Interviewer: Which surface does this 82-residue minibinder cover on the bacterial UPF0235 protein GMBLW1_19610?

The target is MITATPHASGAILPVRAQPGARKNAVLGEHSGMLKVAVTAPPEDGRANAALQELLAEWLGVKRSQVELFQGATNRQKAFLIHGTSASALTEQIARKLAPPDA

The starting binder is NRFYRLLNRFEKVMKAGSEESEDELYELFDKLSDILYYETRKYFPKEEVYDIIETLYDLFDNSKYEEVYNLFKKTYEEVEAQ

Structure prediction before any mutation:
């Protein structure tokens, strides 16, 4: 389960990046982190920008609401999502990762 | 050679098996996978490189560290044979 942490302007989302991937995609949860694949090569500033864009699209927020908070050169990163609460973001992610009810 | 030094360290750390060593395994995995990405891209088709990297992440994220080690070693030896 992914638990976002509170921040004064929003919530912090833990992310594990997988650069050099075949395509951009949210892959699921790993050890409390959102696994996110991007096509950008490893150790490239473009990977961080691609993550911001993918997360904004996936969460349905503006790109300006997604800020890299920690881990600029690290696969284990944290993104500040502005304009949401930790509980709201945590619930949203749980819904998006849950299989649909049949 | 830098890849083999890191790979030897990965093997030692994975065999030690402590919770404190898990952060080092993540760091070593990231460094090894980066080197392997760039080295395999020199010689192998893009689809094969994507498959190797995807397999490495799947194995590592499922704590199959011996299989990760073996795949790192096998793949790098194939690169050297080019």
């Amino acid at each position: 389960m992914i638990t976002a942490t509170p921040h004064a302007s929003g919530a912090i989302l833990p992310v594990r990046a997988q650069p050099g991937a075949r395509k951009n995609a949210v892959l699921g949860e790993h050890s409390g982190m959102l696994k996110v694949a991007v096509t950008a090569p490893p150790e490239d500033g473009r990977a961080n920008a691609a993550l911001q864009e993918l997360l904004a699209e996936w969460l349905g927020v503006k790109r300006s609401q997604v800020e890299l908070f920690q881990g600029a050169t690290n696969r284990q990163k944290a993104f500040l999502i502005h304009g949401t609460s930790a509980s709201a973001l945590t619930e949203q992610i749980a819904r998006k990762l849950a299989p649909p009810d049949a | 050679n830098r890849f083999y030094r890191l790979l030897n360290r990965f093997e030692k750390v994975m065999k030690a098996g402590s919770e404190e060593s898990e952060d080092e395994l993540y760091e070593l995995f990231d460094k090894l996978s980066d080197i392997l990405y760039y080295e395999t891209r020199k010689y192998f088709p893009k689809e094969e490189v994507y498959d190797i990297i995807e397999t490495l992440y799947d194995l590592f994220d499922n704590s199959k560290y011996e299989e990760v080690y073996n795949l790192f070693k096998k793949t790098y030896e194939e690169v050297e044979a080019q």

Designer: Binder helices 2 and 3 cover strands and loops bearing the target's positively charged R16, R22, K35 and R75, and its prolines P41 and P42. All structures and binding effects here are computed, not measured.

Interviewer: Binder Y50 rests on target A21 and R22, S33 grazes target R75, and F72 has no steady contact. Does S33→I + Y50→G + F72→L strengthen binding?

Designer: No, predicted binding gets weaker. G50 hardly reaches the loop, and binder D30 and E54 lose salt bridges. No single replacement can be blamed.

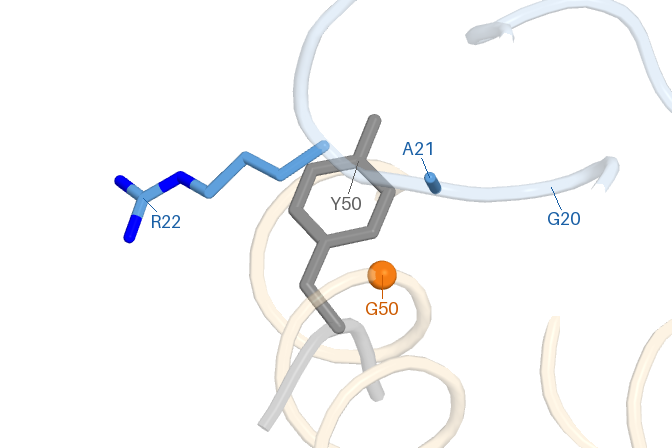
Y50→G beside target G20, A21 and R22, with the old side chain gray, the new orange and the target blue. Each close-up shows one of several predicted models, with close polar atoms joined by dashes; a bond that most other predictions lack is treated as absent in the text.

Interviewer: Binder D34 pairs with target R75 near P42 and like-charged E43, while E54 pairs with target R22. Does S33→I + D34→V + E54→D outperform the start?

Designer: It is predicted to underperform. V34 packs against target P42 and E43, and D54 bonds to R22's backbone. Losing bonds to R75 may outweigh that.

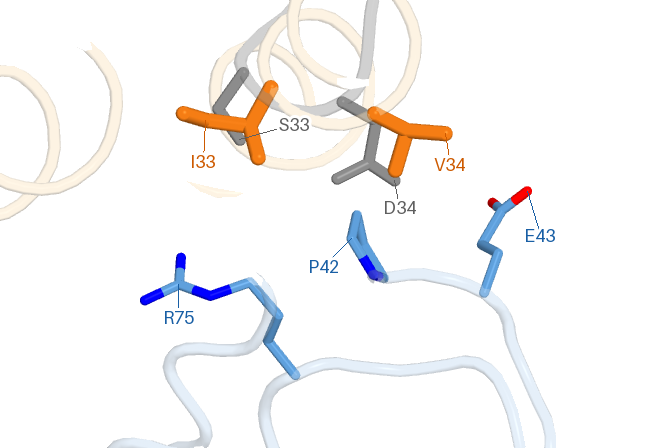
D34→V and S33→I beside target P42, E43 and R75.

Interviewer: Binder I53, on helix 3, skims target P19. Would Y50→G + I53→F + E54→D strengthen the grip?

Designer: Yes, predicted binding strengthens, making this the current lead. Binder D54 and Y57 hydrogen-bond to the target backbone at R22 and P19, while G50 and F53 touch lightly. Together, the replacements may seat the helix better.

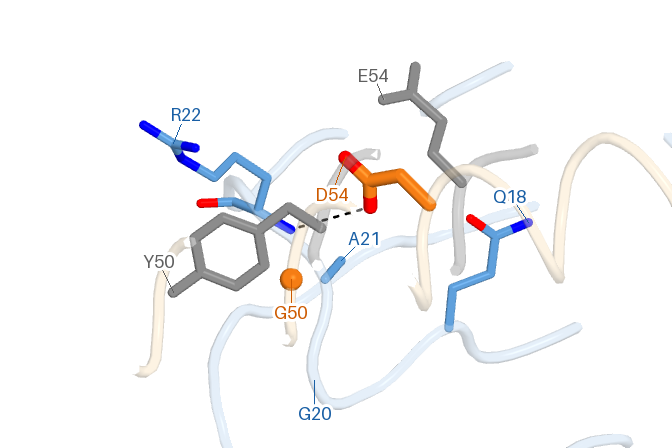
Y50→G and E54→D beside target Q18, G20, A21 and R22.

Interviewer: Binder G50 just brushes target G20, A21 and R22. Would ordering G50→H give me a better binder?

Designer: No, a far worse one is predicted. Histidine adds packing and backbone hydrogen bonds there, but binder K46 leaves target T39. Its bulk may shift the helix.

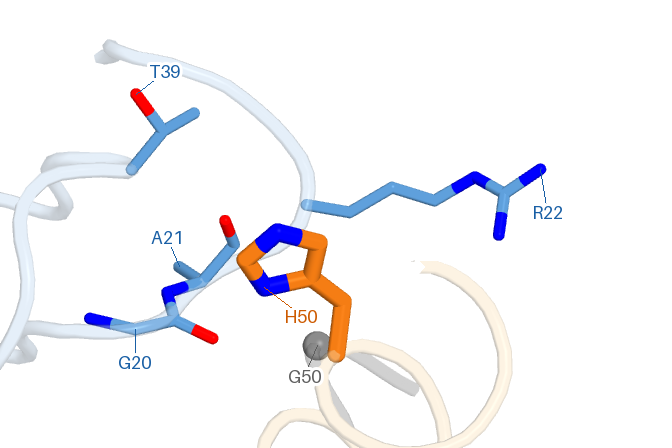
G50→H beside target G20, A21, R22 and T39.

Interviewer: Binder Y26, on helix 2, lies against target R16 and Q76 and bonds to H30. Does Y26→E + G50→H + F53→L strengthen binding?

Designer: No, modelled binding is far weaker. E26 forms a salt bridge with target R16, and L53 grazes G20. H50 again presses on the loop and, being harmful alone, is the likely cause.

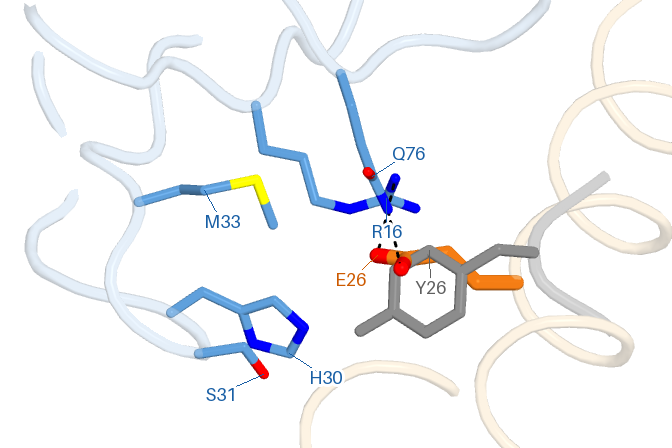
Y26→E beside target R16, H30 and Q76.

Interviewer: Binder Y37 covers target G20, P41 and P42; Y57 meets target Q18 and bonds to P19 and R75. Is it fair to say S33→E + Y37→L + Y57→L outperforms the current lead?

Designer: No, it is predicted to fall far short, with no reliable placement on the target. Leucines may be poor substitutes for those broad rings.

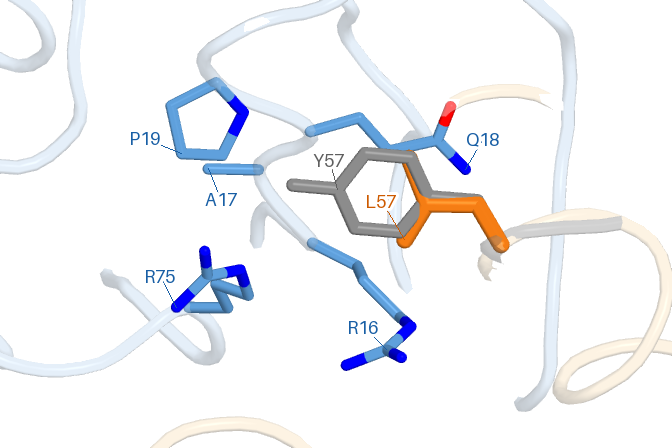
Y57→L overlaid on the earlier pose, near target Q18, P19 and R75.

Interviewer: Binder E47 leans on target R22. Would E47→S tighten the grip?

Designer: Predicted binding stays roughly where it is, so E47 remains. Serine's backbone hydrogen-bonds to R22, perhaps offsetting the lost packing.

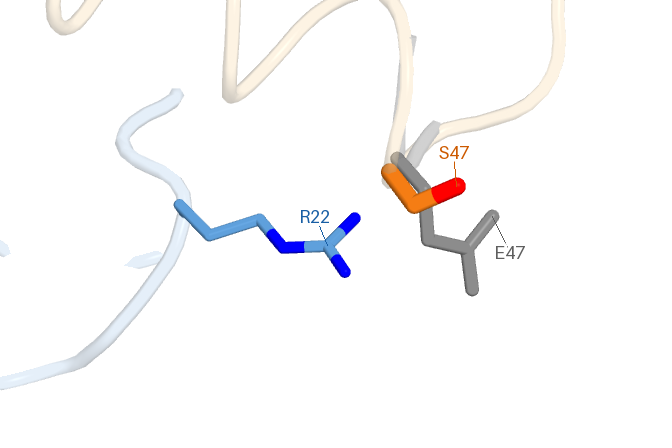
E47→S beside target R22.

Interviewer: Binder D54 packs against target R22 and bonds to its backbone. Would ordering D54→R get me a better binder?

Designer: No, the prediction is far worse, with no dependable pose. Arginine probably brings too much bulk and a repelling charge beside R22.

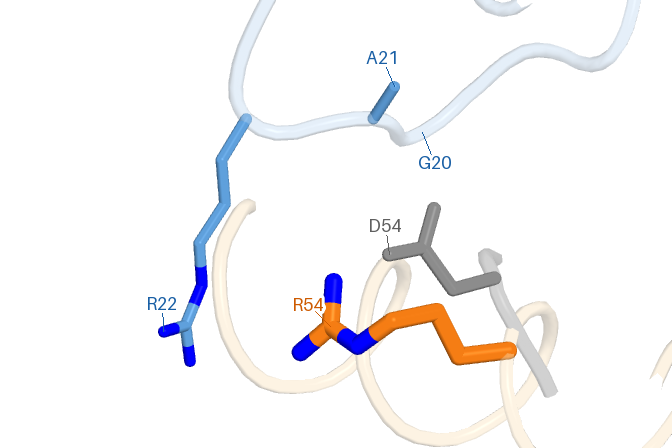
D54→R beside target G20, A21 and R22.

Interviewer: Binder F29 grazes target R16, K46 rests on target T39, and D61 pairs with target R16 and K35. Does F29→D + K46→R + D61→K strengthen binding?

Designer: No, computed binding is far weaker, and the contacts are uncertain. Lysine facing positive R16 and K35 is a plausible cause.

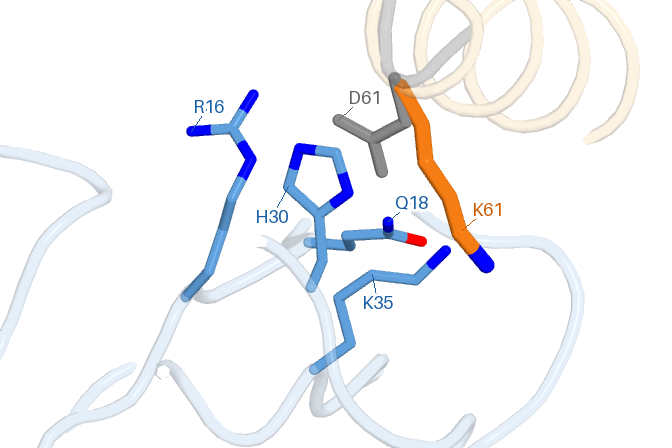
D61→K overlaid on the earlier pose, near target R16, Q18, H30 and K35.

Interviewer: Binder Y37 covers the target's prolines, D54 holds its R22, and D61 its R16 and K35. Does Y37→H + D54→M + D61→Q outperform the current lead?

Designer: It underperforms badly in prediction, finding no convincing arrangement. Removing both acids while shrinking the ring may loosen several anchors at once.

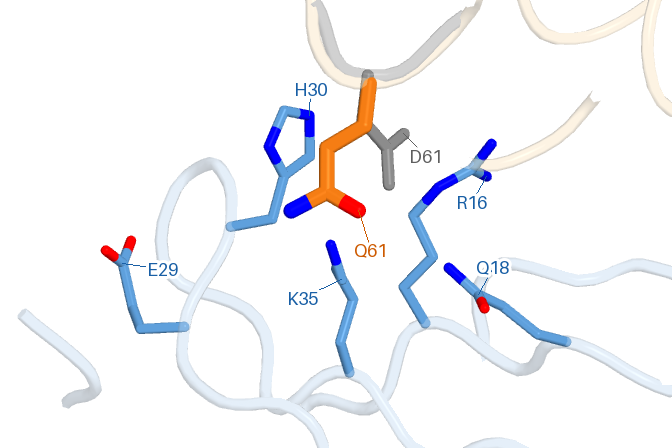
D61→Q overlaid on the earlier pose, near target R16, H30 and K35.

Interviewer: Binder D30 and D34 engage target R75, while F53 skims target P19 and G20. Would D30→A + D34→P + F53→L strengthen the grip?

Designer: Modelled binding stays about the same, so the lead stands. A30 loses contact, but P34 meets target P42 and L53 meets G20. New packing may balance the lost polar bonds.

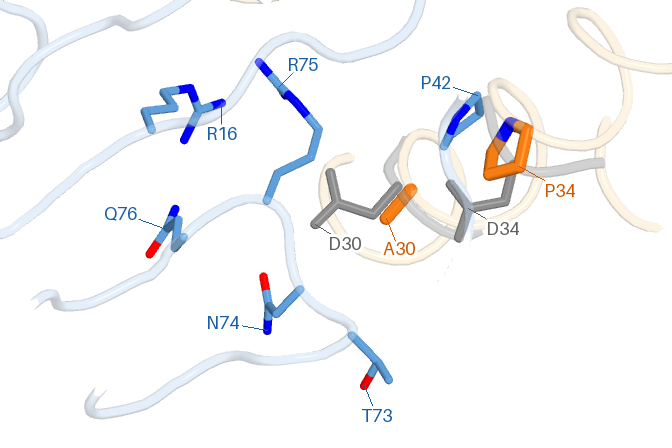
D30→A and D34→P beside target P42, N74 and R75.

Interviewer: Binder D30 and Y57 bond to target R75, and D54 to target R22. Would ordering D30→L + D54→T + Y57→F give me something better?

Designer: No, a far worse binder is expected, with its placement unresolved. Losing the acids and tyrosine's hydroxyl may remove bonds that orient both helices.

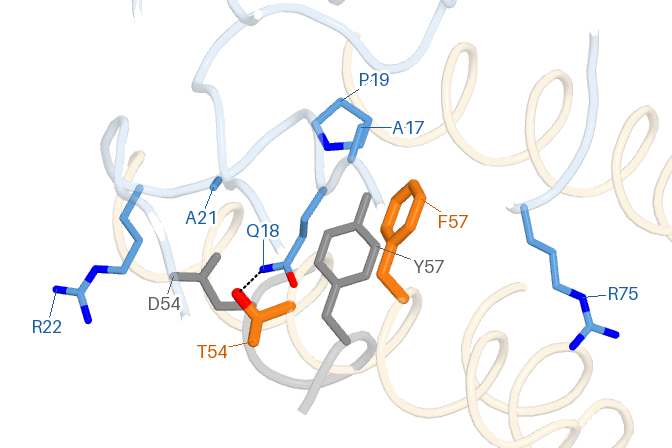
Y57→F and D54→T beside target Q18, P19, R22 and R75.

Interviewer: Binder V49 and G50 brush target G20, and D51 pairs with target R22. Does V49→A + G50→N + D51→L improve binding?

Designer: No, predicted binding drops sharply, without a trustworthy pose. Crowding at binder position 50 and losing the salt bridge could both contribute.

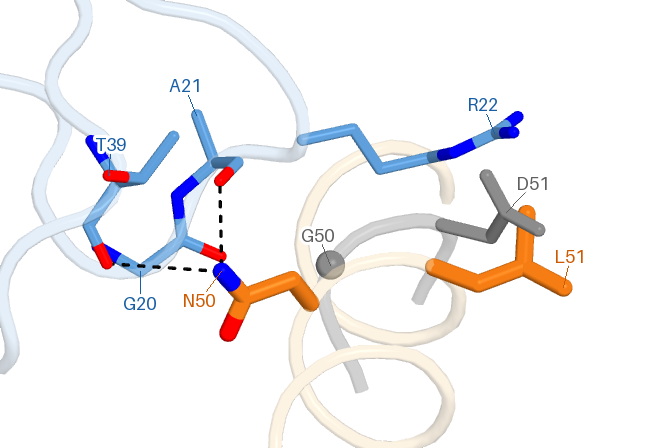
G50→N and D51→L beside target G20, A21 and R22.

Interviewer: Binder Y26 still touches target R16, H30 and Q76. Does Y26→E alone outperform the current lead?

Designer: Yes, it is predicted to, and becomes the lead. E26 forms salt bridges with target R16 and R75, so charge seems to suit this spot better than a ring. Its earlier companions probably masked the benefit.

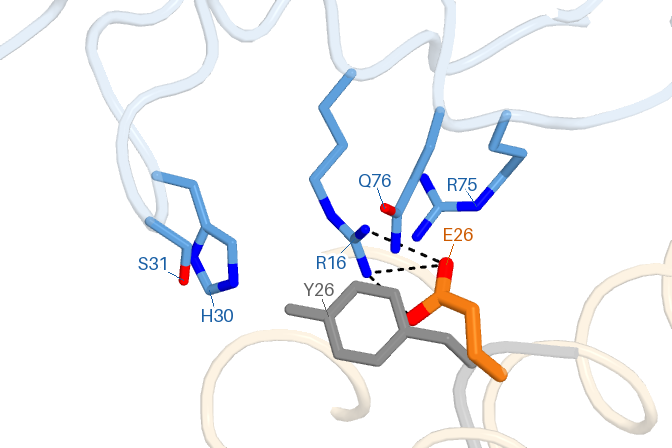
Y26→E beside target R16, H30, R75 and Q76.

Interviewer: Binder D30 pairs with target R75; F53 grazes target G20, and F60 target R16 and R75. Would D30→L + F53→Y + F60→Y strengthen the grip?

Designer: No, the modelled grip weakens. L30 packs against target N74 and R75, and the tyrosines add little contact. R75 loses its salt bridges to binder positions 26 and 30, which likely explains it.

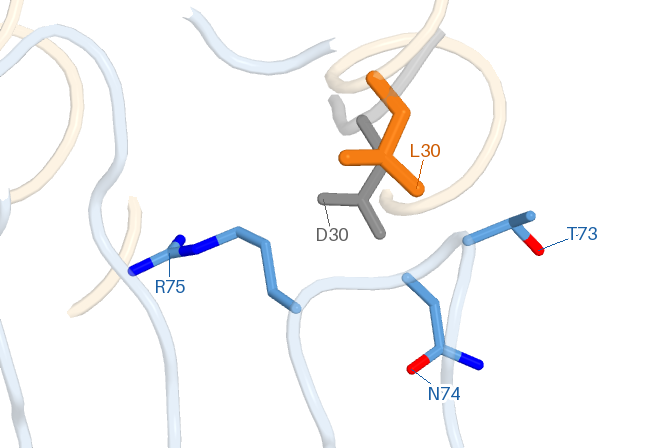
D30→L beside target T73, N74 and R75.

Interviewer: Binder G50 and D51 face target R22, while D61 pairs with target R16, K35 and R75. Would ordering G50→Y + D51→W + D61→S give me a better binder?

Designer: No, a far worse one is predicted, with no clear docking position. Large rings may crowd the loop while charge pairing disappears.

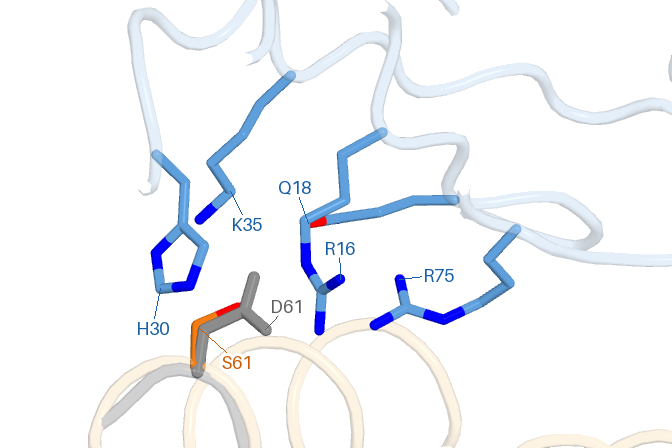
D61→S overlaid on the earlier pose, near target R16, K35 and R75.

Interviewer: Binder E47 and D51 hold target R22, and Y57 lies on target Q18, P19 and R75. Does E47→W + D51→Y + Y57→H strengthen binding?

Designer: No, computed binding is far weaker. H57 keeps most of tyrosine's contacts, but W47 and Y51 scarcely reach R22, suggesting that releasing this arginine is costly.

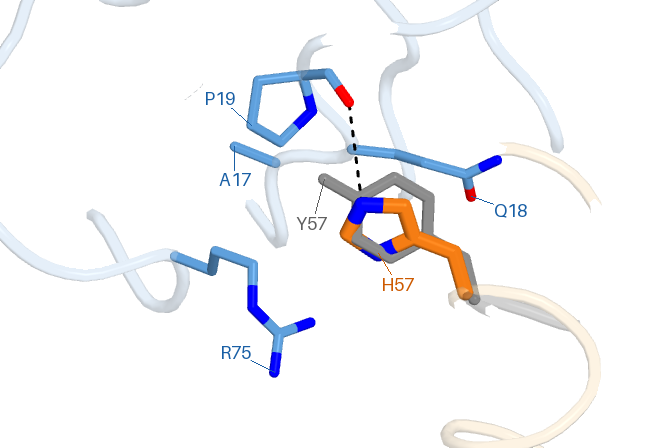
Y57→H beside target Q18, P19 and R75.

Interviewer: Binder R41, on helix 2, has no lasting target contact. Does R41→S outperform the current lead?

Designer: Predicted performance is on par, so R41 stays. Serine makes no steady contact either, which probably explains the tie.

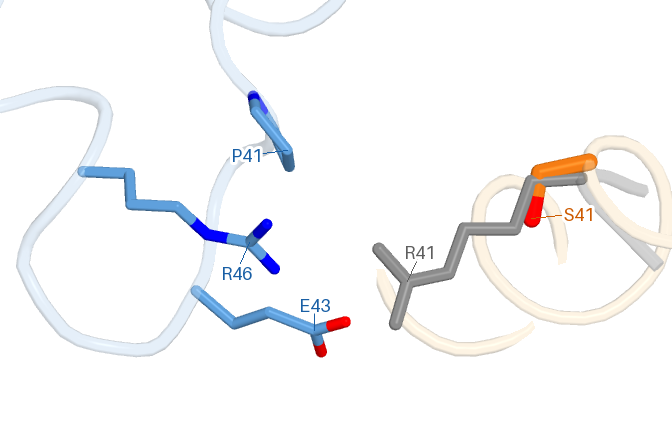
R41→S near target P41, E43 and R46.

Interviewer: Binder S33 and K46 now lack steady contacts, and D34 only skims target P42. Would S33→I + D34→V + K46→Q strengthen the grip?

Designer: Yes, predicted binding strengthens, and all three are kept. Q46 hydrogen-bonds to the target backbone at A21 and R22, V34 packs against target P42 and E43, and I33 touches lightly. Valine may cost less now that D34 has no salt bridge to lose, though no replacement is isolated.

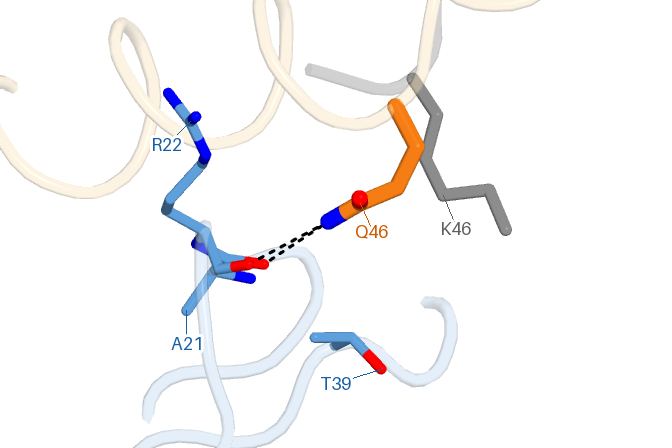
K46→Q beside target A21, R22 and T39.

Interviewer: Which design is best overall?

Designer: The one carrying Y26→E + S33→I + D34→V + K46→Q + Y50→G + I53→F + E54→D. It is predicted to bind far better than the start, with a confidently modelled interface.

Its sequence is NRFYRLLNRFEKVMKAGSEESEDELEELFDKLIVILYYETRKYFPQEEVGDIFDTLYDLFDNSKYEEVYNLFKKTYEEVEAQ

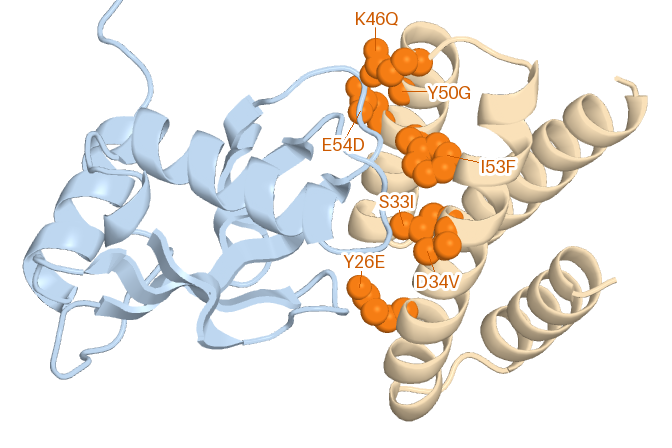
The final complex, with the target pale blue, the binder pale orange and changed side chains as orange spheres.

Interviewer: What does this target want from a binder?

Designer: The predictions favor acids facing its positive residues: binder E26, D30 and D61 around target R16, K35 and R75, and binder D51 and D54 at target R22. They favor keeping binder Y37 over the prolines and Y57 against target Q18 and P19, with tiny G50 beside the loop. Hydrophobic V34 and hydrogen-bonding Q46 fit too, though the evidence for these, the tyrosines and several acids comes from combined replacements.

They disfavor enlarging binder G50 in this setting, placing positive charge at binder positions 54 or 61, and trading the acids around target R22 for bulky, uncharged side chains.